User: What surface does this antibody Fv cover on its target, a DUF7683 domain-containing protein from Microcystis aeruginosa?

Target: MNNKIDNIELIRVLVWFNKDNDDYVGEYTLNILDINELKKIFNVTDSDEQMINCYPVFVEQASYLESLLNIEIDLEKYDYFVECYGNK

Starting design: VH: EVQLVESGGALVQPGRSLRLSCAASGFNFGEANLHWVRQAPGKGLEWVSGIKRFSTGTGYADSVKGRFTISRDNAKNSLYLQVNSLRAEDTALYYCVKIYRSYIIALGWVDYDAYWGQGTLVTVSS VL: DIVMTQFPLSLPVTPGEPASISCRSSQSLVQSNGYNTLDWYLQKPGQSPQLLIYLASNRDSGVPDRFSGSGSGTDFTLKISRVEAEDVGVYYCMQVSATLTFGQGTRLEIK

Here is the predicted structure of the unmutated complex.
Amino acid sequence: MNNKIDNIELIRVLVWFNKDNDDYVGEYTLNILDINELKKIFNVTDSDEQMINCYPVFVEQASYLESLLNIEIDLEKYDYFVECYGNK
Amino acid sequence: EVQLVESGGALVQPGRSLRLSCAASGFNFGEANLHWVRQAPGKGLEWVSGIKRFSTGTGYADSVKGRFTISRDNAKNSLYLQVNSLRAEDTALYYCVKIYRSYIIALGWVDYDAYWGQGTLVTVSS
Amino acid sequence: DIVMTQFPLSLPVTPGEPASISCRSSQSLVQSNGYNTLDWYLQKPGQSPQLLIYLASNRDSGVPDRFSGSGSGTDFTLKISRVEAEDVGVYYCMQVSATLTFGQGTRLEIK
């Protein structure tokens, strides 16, 4: 997994918000993922090689993440995103 | 550099319609929560409408529900507000507002942006 | 609906003296991760609002350190340790959720 840009370690997080009021609800740090498969599921283009942009989780992504992380995702109640940040 | 440029404001009679636009640059447009905020002459700031990133939801102030429609075109990096059935109380300077926040515990640091355009003036007068 | 109440609404200040503006929210603004979704803005005459403080206590880039924000839950305070002439304008607190809600504004003037 390619987690560095310009000597900055990357932190990838699944984060979710209450759909009604947009309040923060929770997060899950993604430590052990195959970035190439993640890029396929999230339809990441070649212009974002290291998947540093924010990507929404819809039904296809939710099915993948529930299985991979053994968590429950409720798209009726929450908006989920995969976000990436530099760790300095 | 982030830029938000509003347009479409005009002097119009009550009952008419306008389409306000906000051209955006300098950031990943699809990832941004965007809002319209207005300010009547000599008055305070009033939220009008918002549209979530990735077009996952919209919201409206009660005073404009049913008359105003917010939309975005991510391919054109543009935010729109269709303002119908205009009334005298809709007279205001209309701002395009970008707010992005990341307050993730794992990050241990907040990443925050808030940008306002210069506004476009809507005057509703008979 | 969240209601934001500012006080005072008018704040005449002698240059060099401190100033304090209070903001009260009708609902708690603290998120489950401990951050408060409350921002402070300054609108100088003839200008768009500009961000001063985000998430209750964080100064935006380029904001002088004489500005500070504090508070949690429903009660928030903006302080200016030493008012300068350039600080004249209207100060707004704003809650950030799926909507934005502003206080009425506090007009700071040099007396």
């Amino acid at each position: 997994m390619n987690n560095k840009i310009d000597n900055i370690e990357l932190i990838r997080v699944l984060v979710w918000f209450n759909k009604d009021n947009d309040d923060y609800v929770g997060e899950y740090t993604l430590n052990i993922l195959d970035i190439n498969e993640l890029k396929k599921i999230f339809n990441v283009t070649d212009s974002d090689e290291q998947m540093i942009n924010c990507y929404p989780v819809f039904v296809e992504q939710a099915s993948y993440l529930e299985s991979l992380l053994n968590i429950e995702i409720d798209l009726e109640k929450y908006d989920y995103f995969v976000e990436c940040y530099g760790n300095k | 550099e982030v830029q938000l440029v509003e347009s479409g404001g005009a002097l119009v009679q009550p009952g008419r319609s306008l389409r306000l636009s906000c051209a955006a640059s300098g950031f990943n447009f699809g990832e941004a929560n965007l809002h319209w905020v207005r300010q009547a002459p000599g008055k305070g700031l009033e939220w009008v409408s918002g549209i979530k990133r990735f077009s996952t939801g919209t919201g409206y102030a009660d005073s404009v529900k049913g008359r105003f429609t917010i939309s975005r075109d991510n391919a054109k990096n543009s935010l729109y507000l269709q303002v119908n059935s205009l009334r005298a109380e809709d007279t205001a300077l209309y701002y395009c507002v970008k707010i992005y926040r990341s307050y993730i515990i794992a990050l241990g640091w907040v990443d925050y942006d808030a940008y306002w355009g210069q506004g476009t003036l809507v005057t509703v007068s008979s | 609906d969240i209601v934001m109440t500012q006080f005072p609404l008018s704040l005449p200040v002698t240059p060099g003296e401190p100033a304090s503006i209070s903001c009260r929210s009708s609902q708690s603004l603290v998120q489950s991760n401990g951050y408060n979704t409350l921002d402070w803005y300054l609108q100088k005459p003839g200008q768009s609002p500009q961000l001063l403080i985000y998430l209750a206590s964080n100064r935006d880039s380029g904001v002088p350190d004489r500005f500070s924000g504090s508070g949690s839950g429903t009660d928030f305070t903006l302080k200016i340790s030493r008012v300068e002439a350039e600080d004249v304008g209207v100060y707004y607190c704003m809650q950030v959720s799926a909507t934005l809600t502003f206080g009425q504004g506090t007009r700071l003037e040099i007396k």

Advisor: It covers several strands and neighboring loops, where aromatic side chains lie among acidic ones. Numbering runs sequentially along each chain, without an antibody scheme. All structures and binding effects here are computed predictions, plausible guesses rather than measurements.

User: Heavy-chain R53, in CDR-H2, rests against target F81 and forms a salt bridge with E83. What does R53Y do to affinity?

Advisor: It is predicted to lower it sharply. No reliable bound arrangement emerges, so new contacts are unknown. Tyrosine removes a positive charge that may suit this acidic surface.

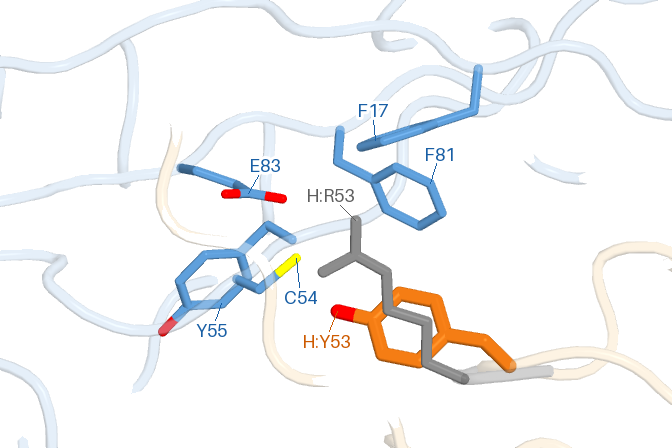
Heavy-chain R53Y, old side chain gray and new orange, with target F17, C54, Y55, F81 and E83 in blue. The close-ups each come from a single predicted structure, whose polar contacts are dashed; the text counts only contacts that most of the models share.

User: Heavy-chain E31, in CDR-H1, touches target N53 and C54, hydrogen bonding to the latter's backbone. Light-chain S97, in CDR-L3, grazes target N21 and D22. Is E31P+S97G likely to gain or lose affinity?

Advisor: It is expected to gain, and becomes the best design so far. Proline keeps the C54 contact. Elsewhere, heavy-chain N33 and R101 engage target D22, and heavy-chain R53 reaches target F17. The loops may settle more favorably, though neither mutation can take sole credit.

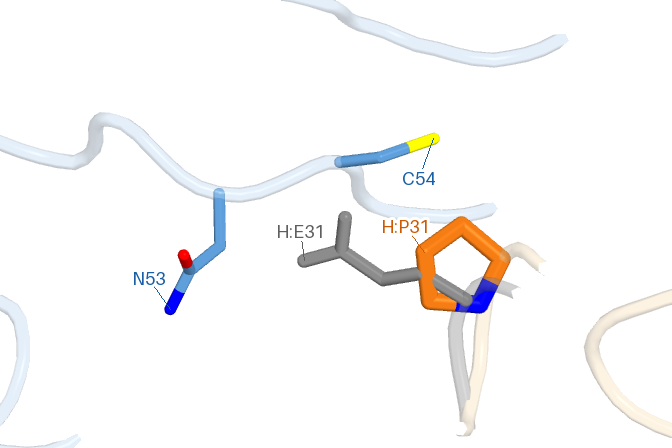
Heavy-chain E31P with target N53 and C54.

User: Heavy-chain P31 touches target C54, while heavy-chain I105, in CDR-H3, lies against target Y24 and E27, its backbone bonding to E27. How should P31V+I105N rank against the best design so far?

Advisor: Far below it in predicted binding. Valine still touches C54, but asparagine only brushes E27. Lost hydrophobic packing is a plausible cause, although removing proline may contribute.

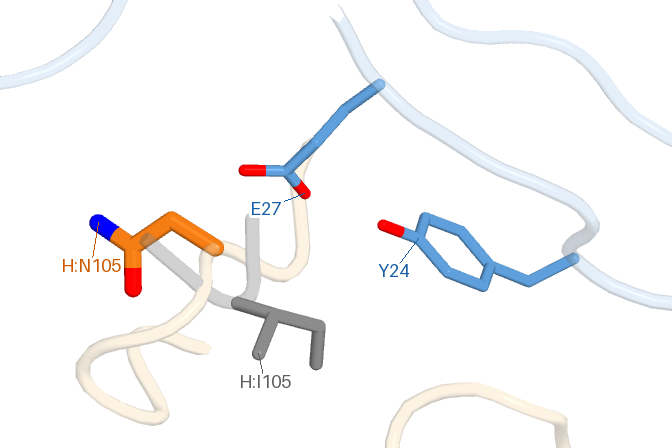
Heavy-chain I105N with target Y24 and E27.

User: Heavy-chain R53 now contacts target F17, F81 and E83. Does R53K improve or worsen binding?

Advisor: It worsens predicted binding. Lysine keeps only the F81 contact. Charge alone seems insufficient, perhaps because arginine's broad, flat tip can meet aromatic rings and acids together.

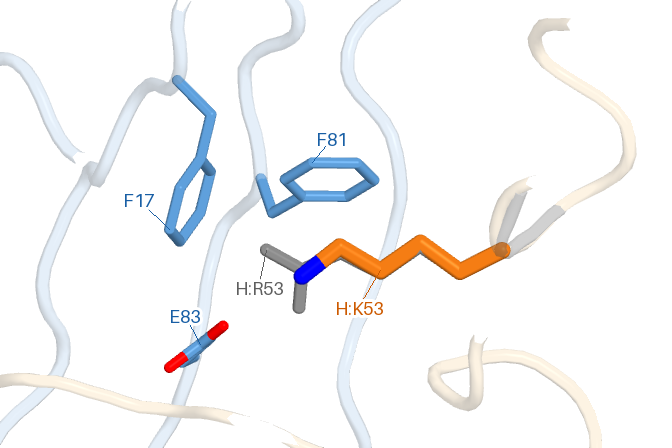
Heavy-chain R53K with target F17, F81 and E83.

User: Heavy-chain K52, in CDR-H2, bonds to the target's K19 backbone and pairs with D79. What does K52E do to affinity?

Advisor: Computed affinity drops steeply. Glutamate sits near target D22 and D79, probably replacing attraction with repulsion.

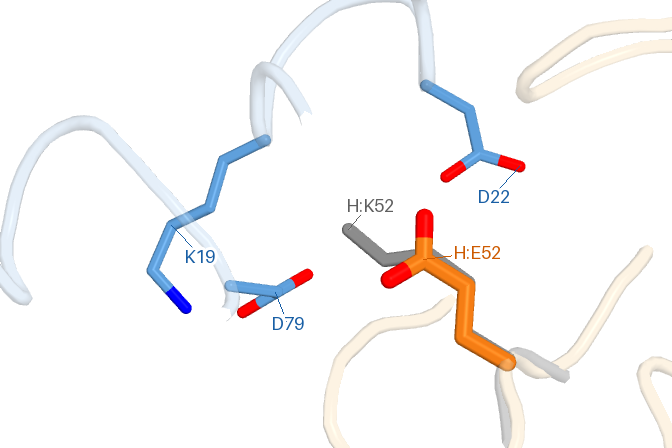
Heavy-chain K52E with target K19, D22 and D79.

User: Heavy-chain I105 leans on target Y24 and E27. Assess whether I105T alone is likely to gain or lose affinity.

Advisor: A loss is predicted. Threonine hardly reaches E27, and both the Y24 contact and the backbone hydrogen bond disappear. Like asparagine, it may be too small and polar for this spot.

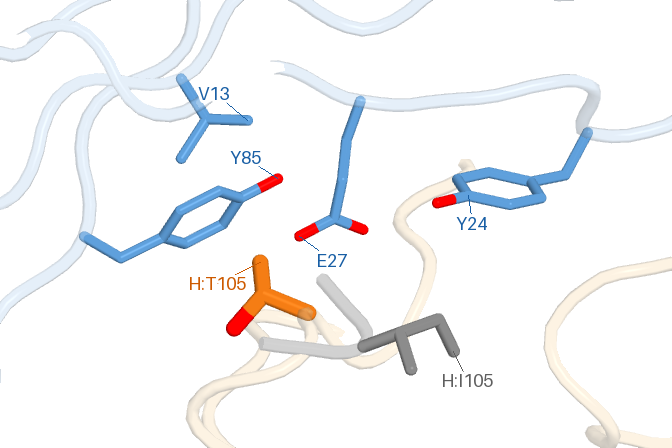
Heavy-chain I105T with target V13, Y24, E27 and Y85.

User: Light-chain A98, in CDR-L3, touches target N21, and their backbones share a hydrogen bond. Where should the A98N mutant rank?

Advisor: About level with the best design so far in modelled binding, so alanine stays. Asparagine still touches N21 but bonds to the target's K19 and D20 backbones instead, apparently an even trade.

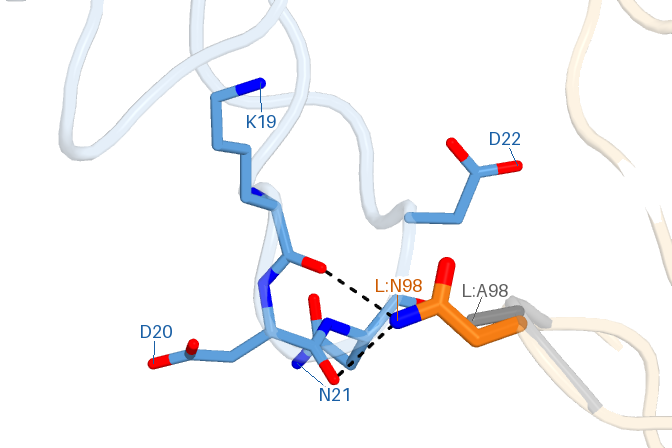
Light-chain A98N with target K19, D20, N21 and D22.

User: Heavy-chain N28, in CDR-H1, only skims target N53. Can you tell me whether N28I improves or worsens binding?

Advisor: Neither; the prediction looks neutral, and the mutation is not kept. Isoleucine remains just as peripheral. Heavy-chain R53 loses its salt bridge to target E83, suggesting that this particular pairing is dispensable.

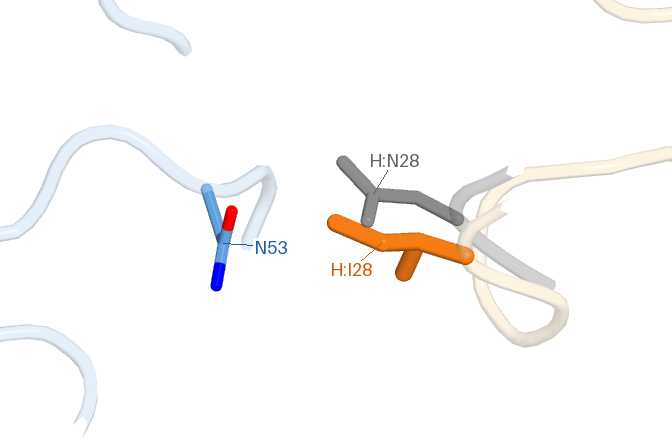
Heavy-chain N28I with target N53.

User: Heavy-chain L107, in CDR-H3, sits against target I11. What does L107W do to affinity?

Advisor: Nothing meaningful; predicted affinity holds steady, and leucine stays. Tryptophan keeps I11, reaches target T29 and N87, and hydrogen bonds to T29. Heavy-chain W109 meanwhile leaves target K88, which may offset those gains.

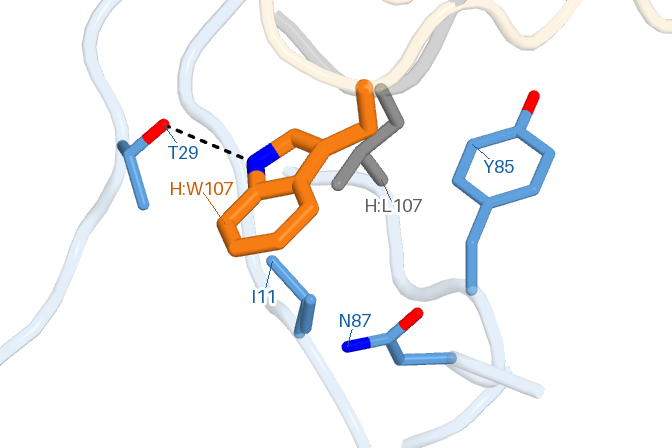
Heavy-chain L107W with target I11, T29, Y85 and N87.

User: Heavy-chain R101, in CDR-H3, forms a salt bridge with target D22 and bonds to its backbone. Is R101K likely to gain or lose affinity?

Advisor: A gain is predicted, and the mutation is carried forward. Lysine preserves both interactions and adds packing against target F17. Heavy-chain R53 switches from target E83 to D22, and heavy-chain T56 bonds to target D79. The slimmer cation may let its neighbors fit better around these acids.

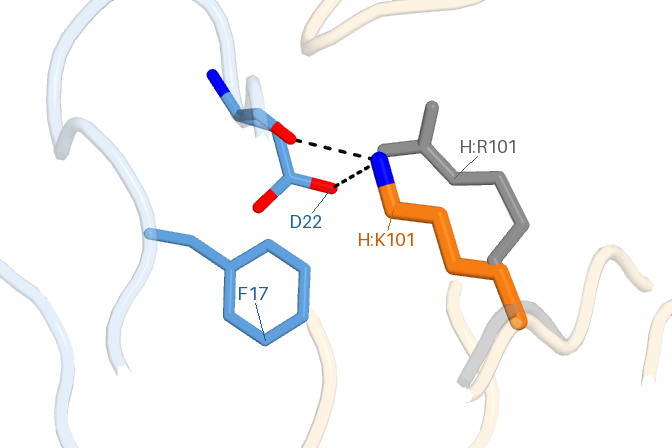
Heavy-chain R101K with target F17 and D22.

User: Heavy-chain K52 still holds target D79 and the K19 backbone. How should K52D rank against the best design so far?

Advisor: Far below it in predicted binding, with no dependable model of the complex. Together with the glutamate mutant, this suggests that the acidic patch rejects a negative charge here.

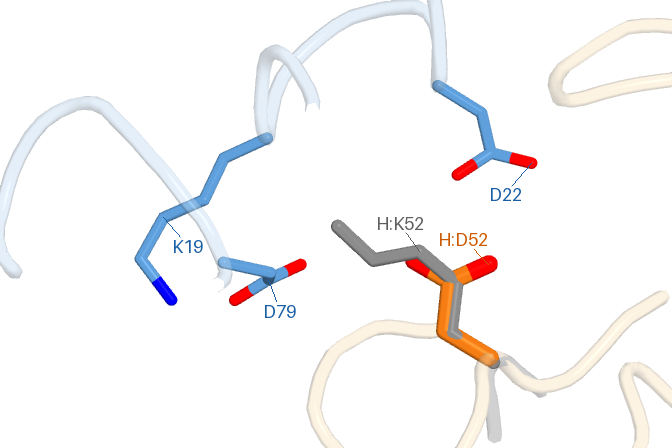
Heavy-chain K52D with target K19, D22 and D79.

User: Heavy-chain F54, in CDR-H2, nestles against target C54, P56 and F81. Light-chain G97 grazes target N21 and D22. Does F54V+G97Q improve or worsen binding?

Advisor: It greatly worsens computed binding. Valine retains P56 and F81 but loses C54, while glutamine adds no close contact. The contacts that arrive with heavy-chain R101K also vanish. Reduced hydrophobic coverage, loss of glycine or both could be responsible.

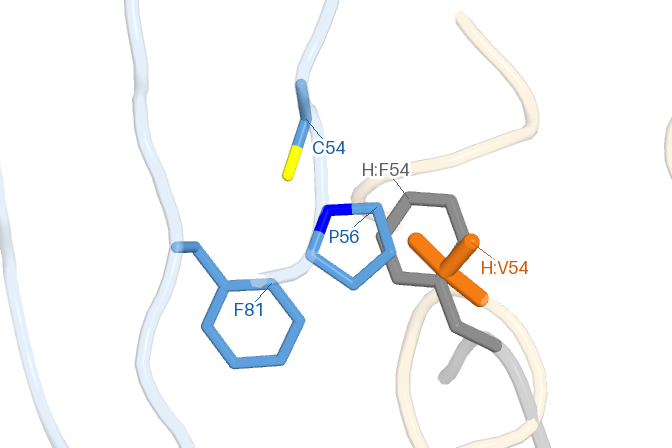
Heavy-chain F54V with target C54, P56 and F81.

User: Heavy-chain S102, in CDR-H3, hydrogen bonds to target E83 and Y85. What does S102K do to affinity?

Advisor: It raises predicted affinity, making this the best design so far. Lysine lies along E83 and Y85 and bonds to the target's C84 backbone, while heavy-chain A106 settles onto Y85. The added reach and packing seem to outweigh losses nearby, including the backbone bonds from heavy-chain I105 and A106 to target E27.

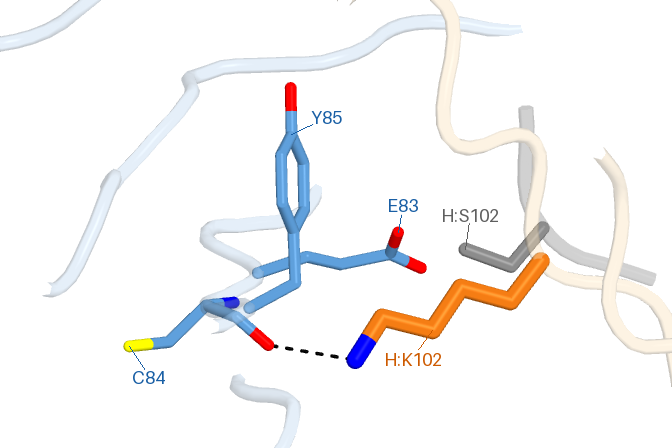
Heavy-chain S102K with target E83, C84 and Y85.

User: Heavy-chain I105 still touches target Y24 and E27, and light-chain G97 scarcely meets target N21 and D22. Assess whether I105V+G97R is likely to gain or lose affinity.

Advisor: A large loss is expected. Valine keeps Y24 and bonds to E27 through its backbone, and arginine gains a salt bridge with target D23. However, heavy-chain K101 loses target F17 and the D22 backbone, and heavy-chain T56 loses its bond to target D79. That disturbance may explain the loss, but the mutations' shares cannot be separated.

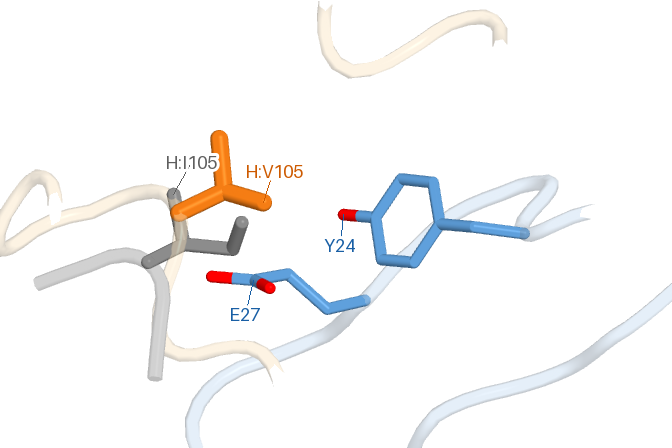
Heavy-chain I105V with target Y24 and E27.

User: Heavy-chain R53 now pairs with target D22 while touching F17 and F81. Where should R53Y rank in this setting?

Advisor: Far below the best design so far in predicted binding, again without a trustworthy pose. An aromatic ring apparently cannot replace arginine's combination of packing and charge.

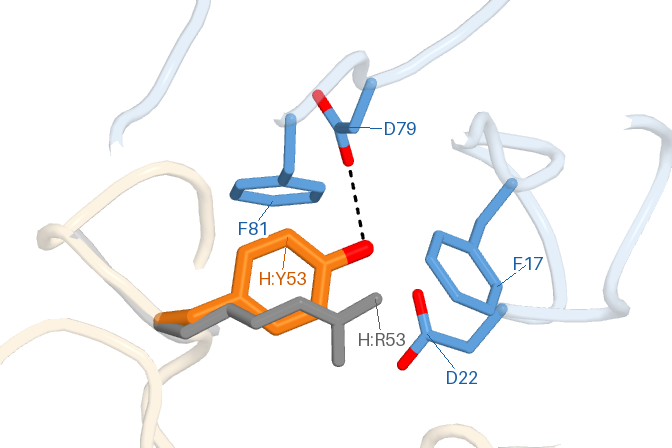
Heavy-chain R53Y with target F17, D22, D79 and F81.

User: Light-chain N33, in CDR-L1, rests on target Y24. Does N33Y improve or worsen binding?

Advisor: It is predicted to worsen it severely. Tyrosine spreads across target Y24, V25 and G26, but light-chain Q31 and S32 lose hydrogen bonds to the Y24 and V25 backbones, respectively. The bulky ring may push its own loop out of register.

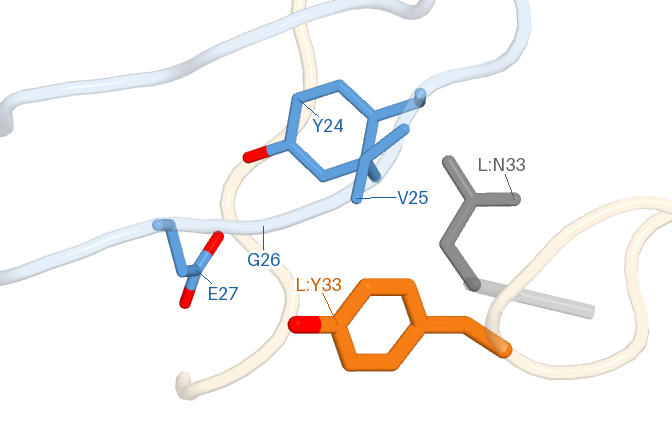
Light-chain N33Y with target Y24, V25, G26 and E27.

User: Heavy-chain Y103, in CDR-H3, lies against target F17 and Y24, and light-chain N33 also meets Y24. What does Y103N+N33L do to affinity?

Advisor: It lowers modelled affinity greatly. Leucine still touches Y24, but the new asparagine gives up both rings, bonding through its backbone to target Y85. Heavy-chain R53 and K101 also lose F17. The aromatic cluster probably loosens, though leucine may share the blame.

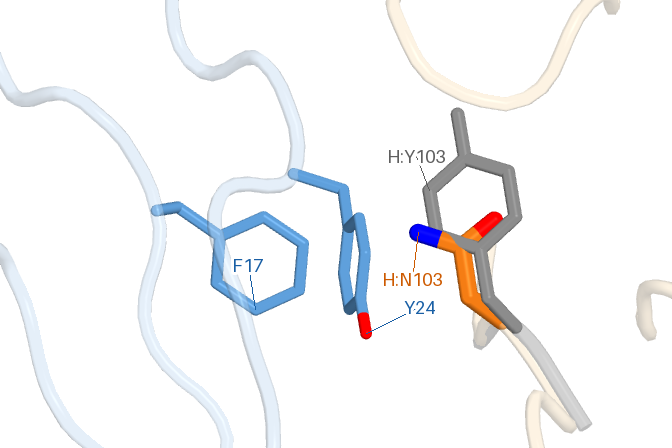
Heavy-chain Y103N with target F17 and Y24.

User: Light-chain G97 makes only glancing contact with target N21 and D22. Is G97A alone likely to gain or lose affinity?

Advisor: It is predicted to lose a great deal. Alanine merely brushes N21, yet heavy-chain R53 swings from target D22 back to E83, heavy-chain T56 loses its bond to target D79, and heavy-chain K101 leaves target F17. Glycine may supply room or a backbone shape that this network needs, which would also fit the glutamine and arginine mutants.

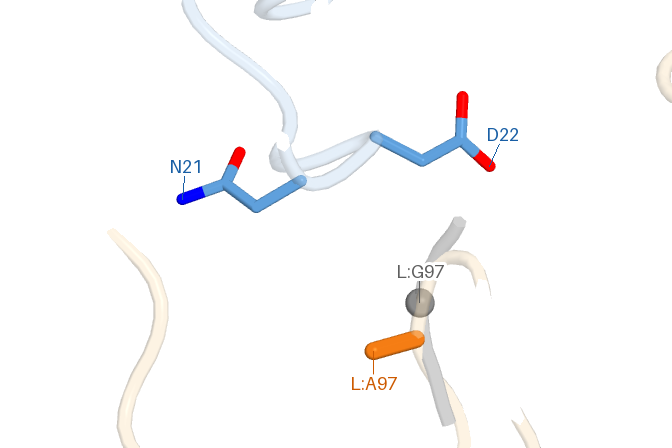
Light-chain G97A with target N21 and D22.

User: Which design is best overall?

Advisor: The one combining heavy-chain E31P+R101K+S102K with light-chain S97G. Its predicted binding is far better than the starting design's, and its interface is modelled with confidence.

Final design: VH: EVQLVESGGALVQPGRSLRLSCAASGFNFGPANLHWVRQAPGKGLEWVSGIKRFSTGTGYADSVKGRFTISRDNAKNSLYLQVNSLRAEDTALYYCVKIYKKYIIALGWVDYDAYWGQGTLVTVSS VL: DIVMTQFPLSLPVTPGEPASISCRSSQSLVQSNGYNTLDWYLQKPGQSPQLLIYLASNRDSGVPDRFSGSGSGTDFTLKISRVEAEDVGVYYCMQVGATLTFGQGTRLEIK

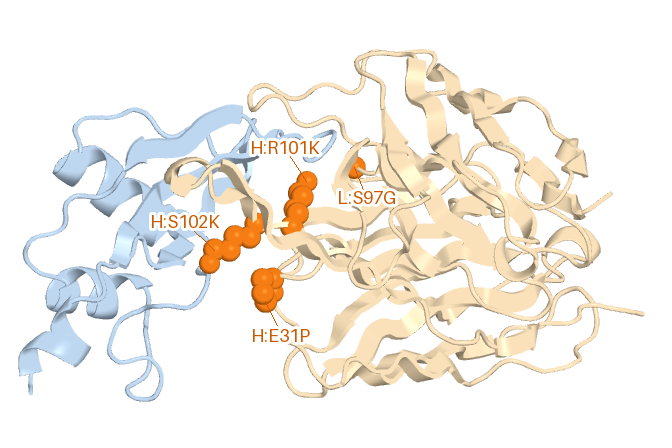
The whole final complex, with the target pale blue, the binder pale orange and side chains that differ from the start as orange spheres.

User: What does this target want from a binder?

Advisor: The predictions favor positive side chains facing target D22 and D79, with shape mattering as well as charge: lysine at heavy-chain 52 and 101, and arginine at 53. They also favor lysine at heavy-chain 102, lying along target E83 and Y85 and reaching the C84 backbone.

Around those charges, the favored design keeps substantial hydrophobic side chains: heavy-chain F54 on target C54, P56 and F81, heavy-chain Y103 on target F17 and Y24, and heavy-chain I105 on target Y24 and E27. The evidence for heavy-chain F54 and Y103, as for P31, comes only from paired mutations. In the light chain, the predictions favor glycine at 97 and a compact asparagine at 33, with Q31 and S32 bonding to the target's backbone.

They argue against acids at heavy-chain 52, tyrosine or lysine at 53, small polar residues at 105, tyrosine at light-chain 33, and even alanine at light-chain 97. The larger or more hydrophobic replacements at heavy-chain 28 and 107 and light-chain 98 bring no predicted benefit, and extra contacts seem not to pay when they unsettle the network around target F17, D22 and D79.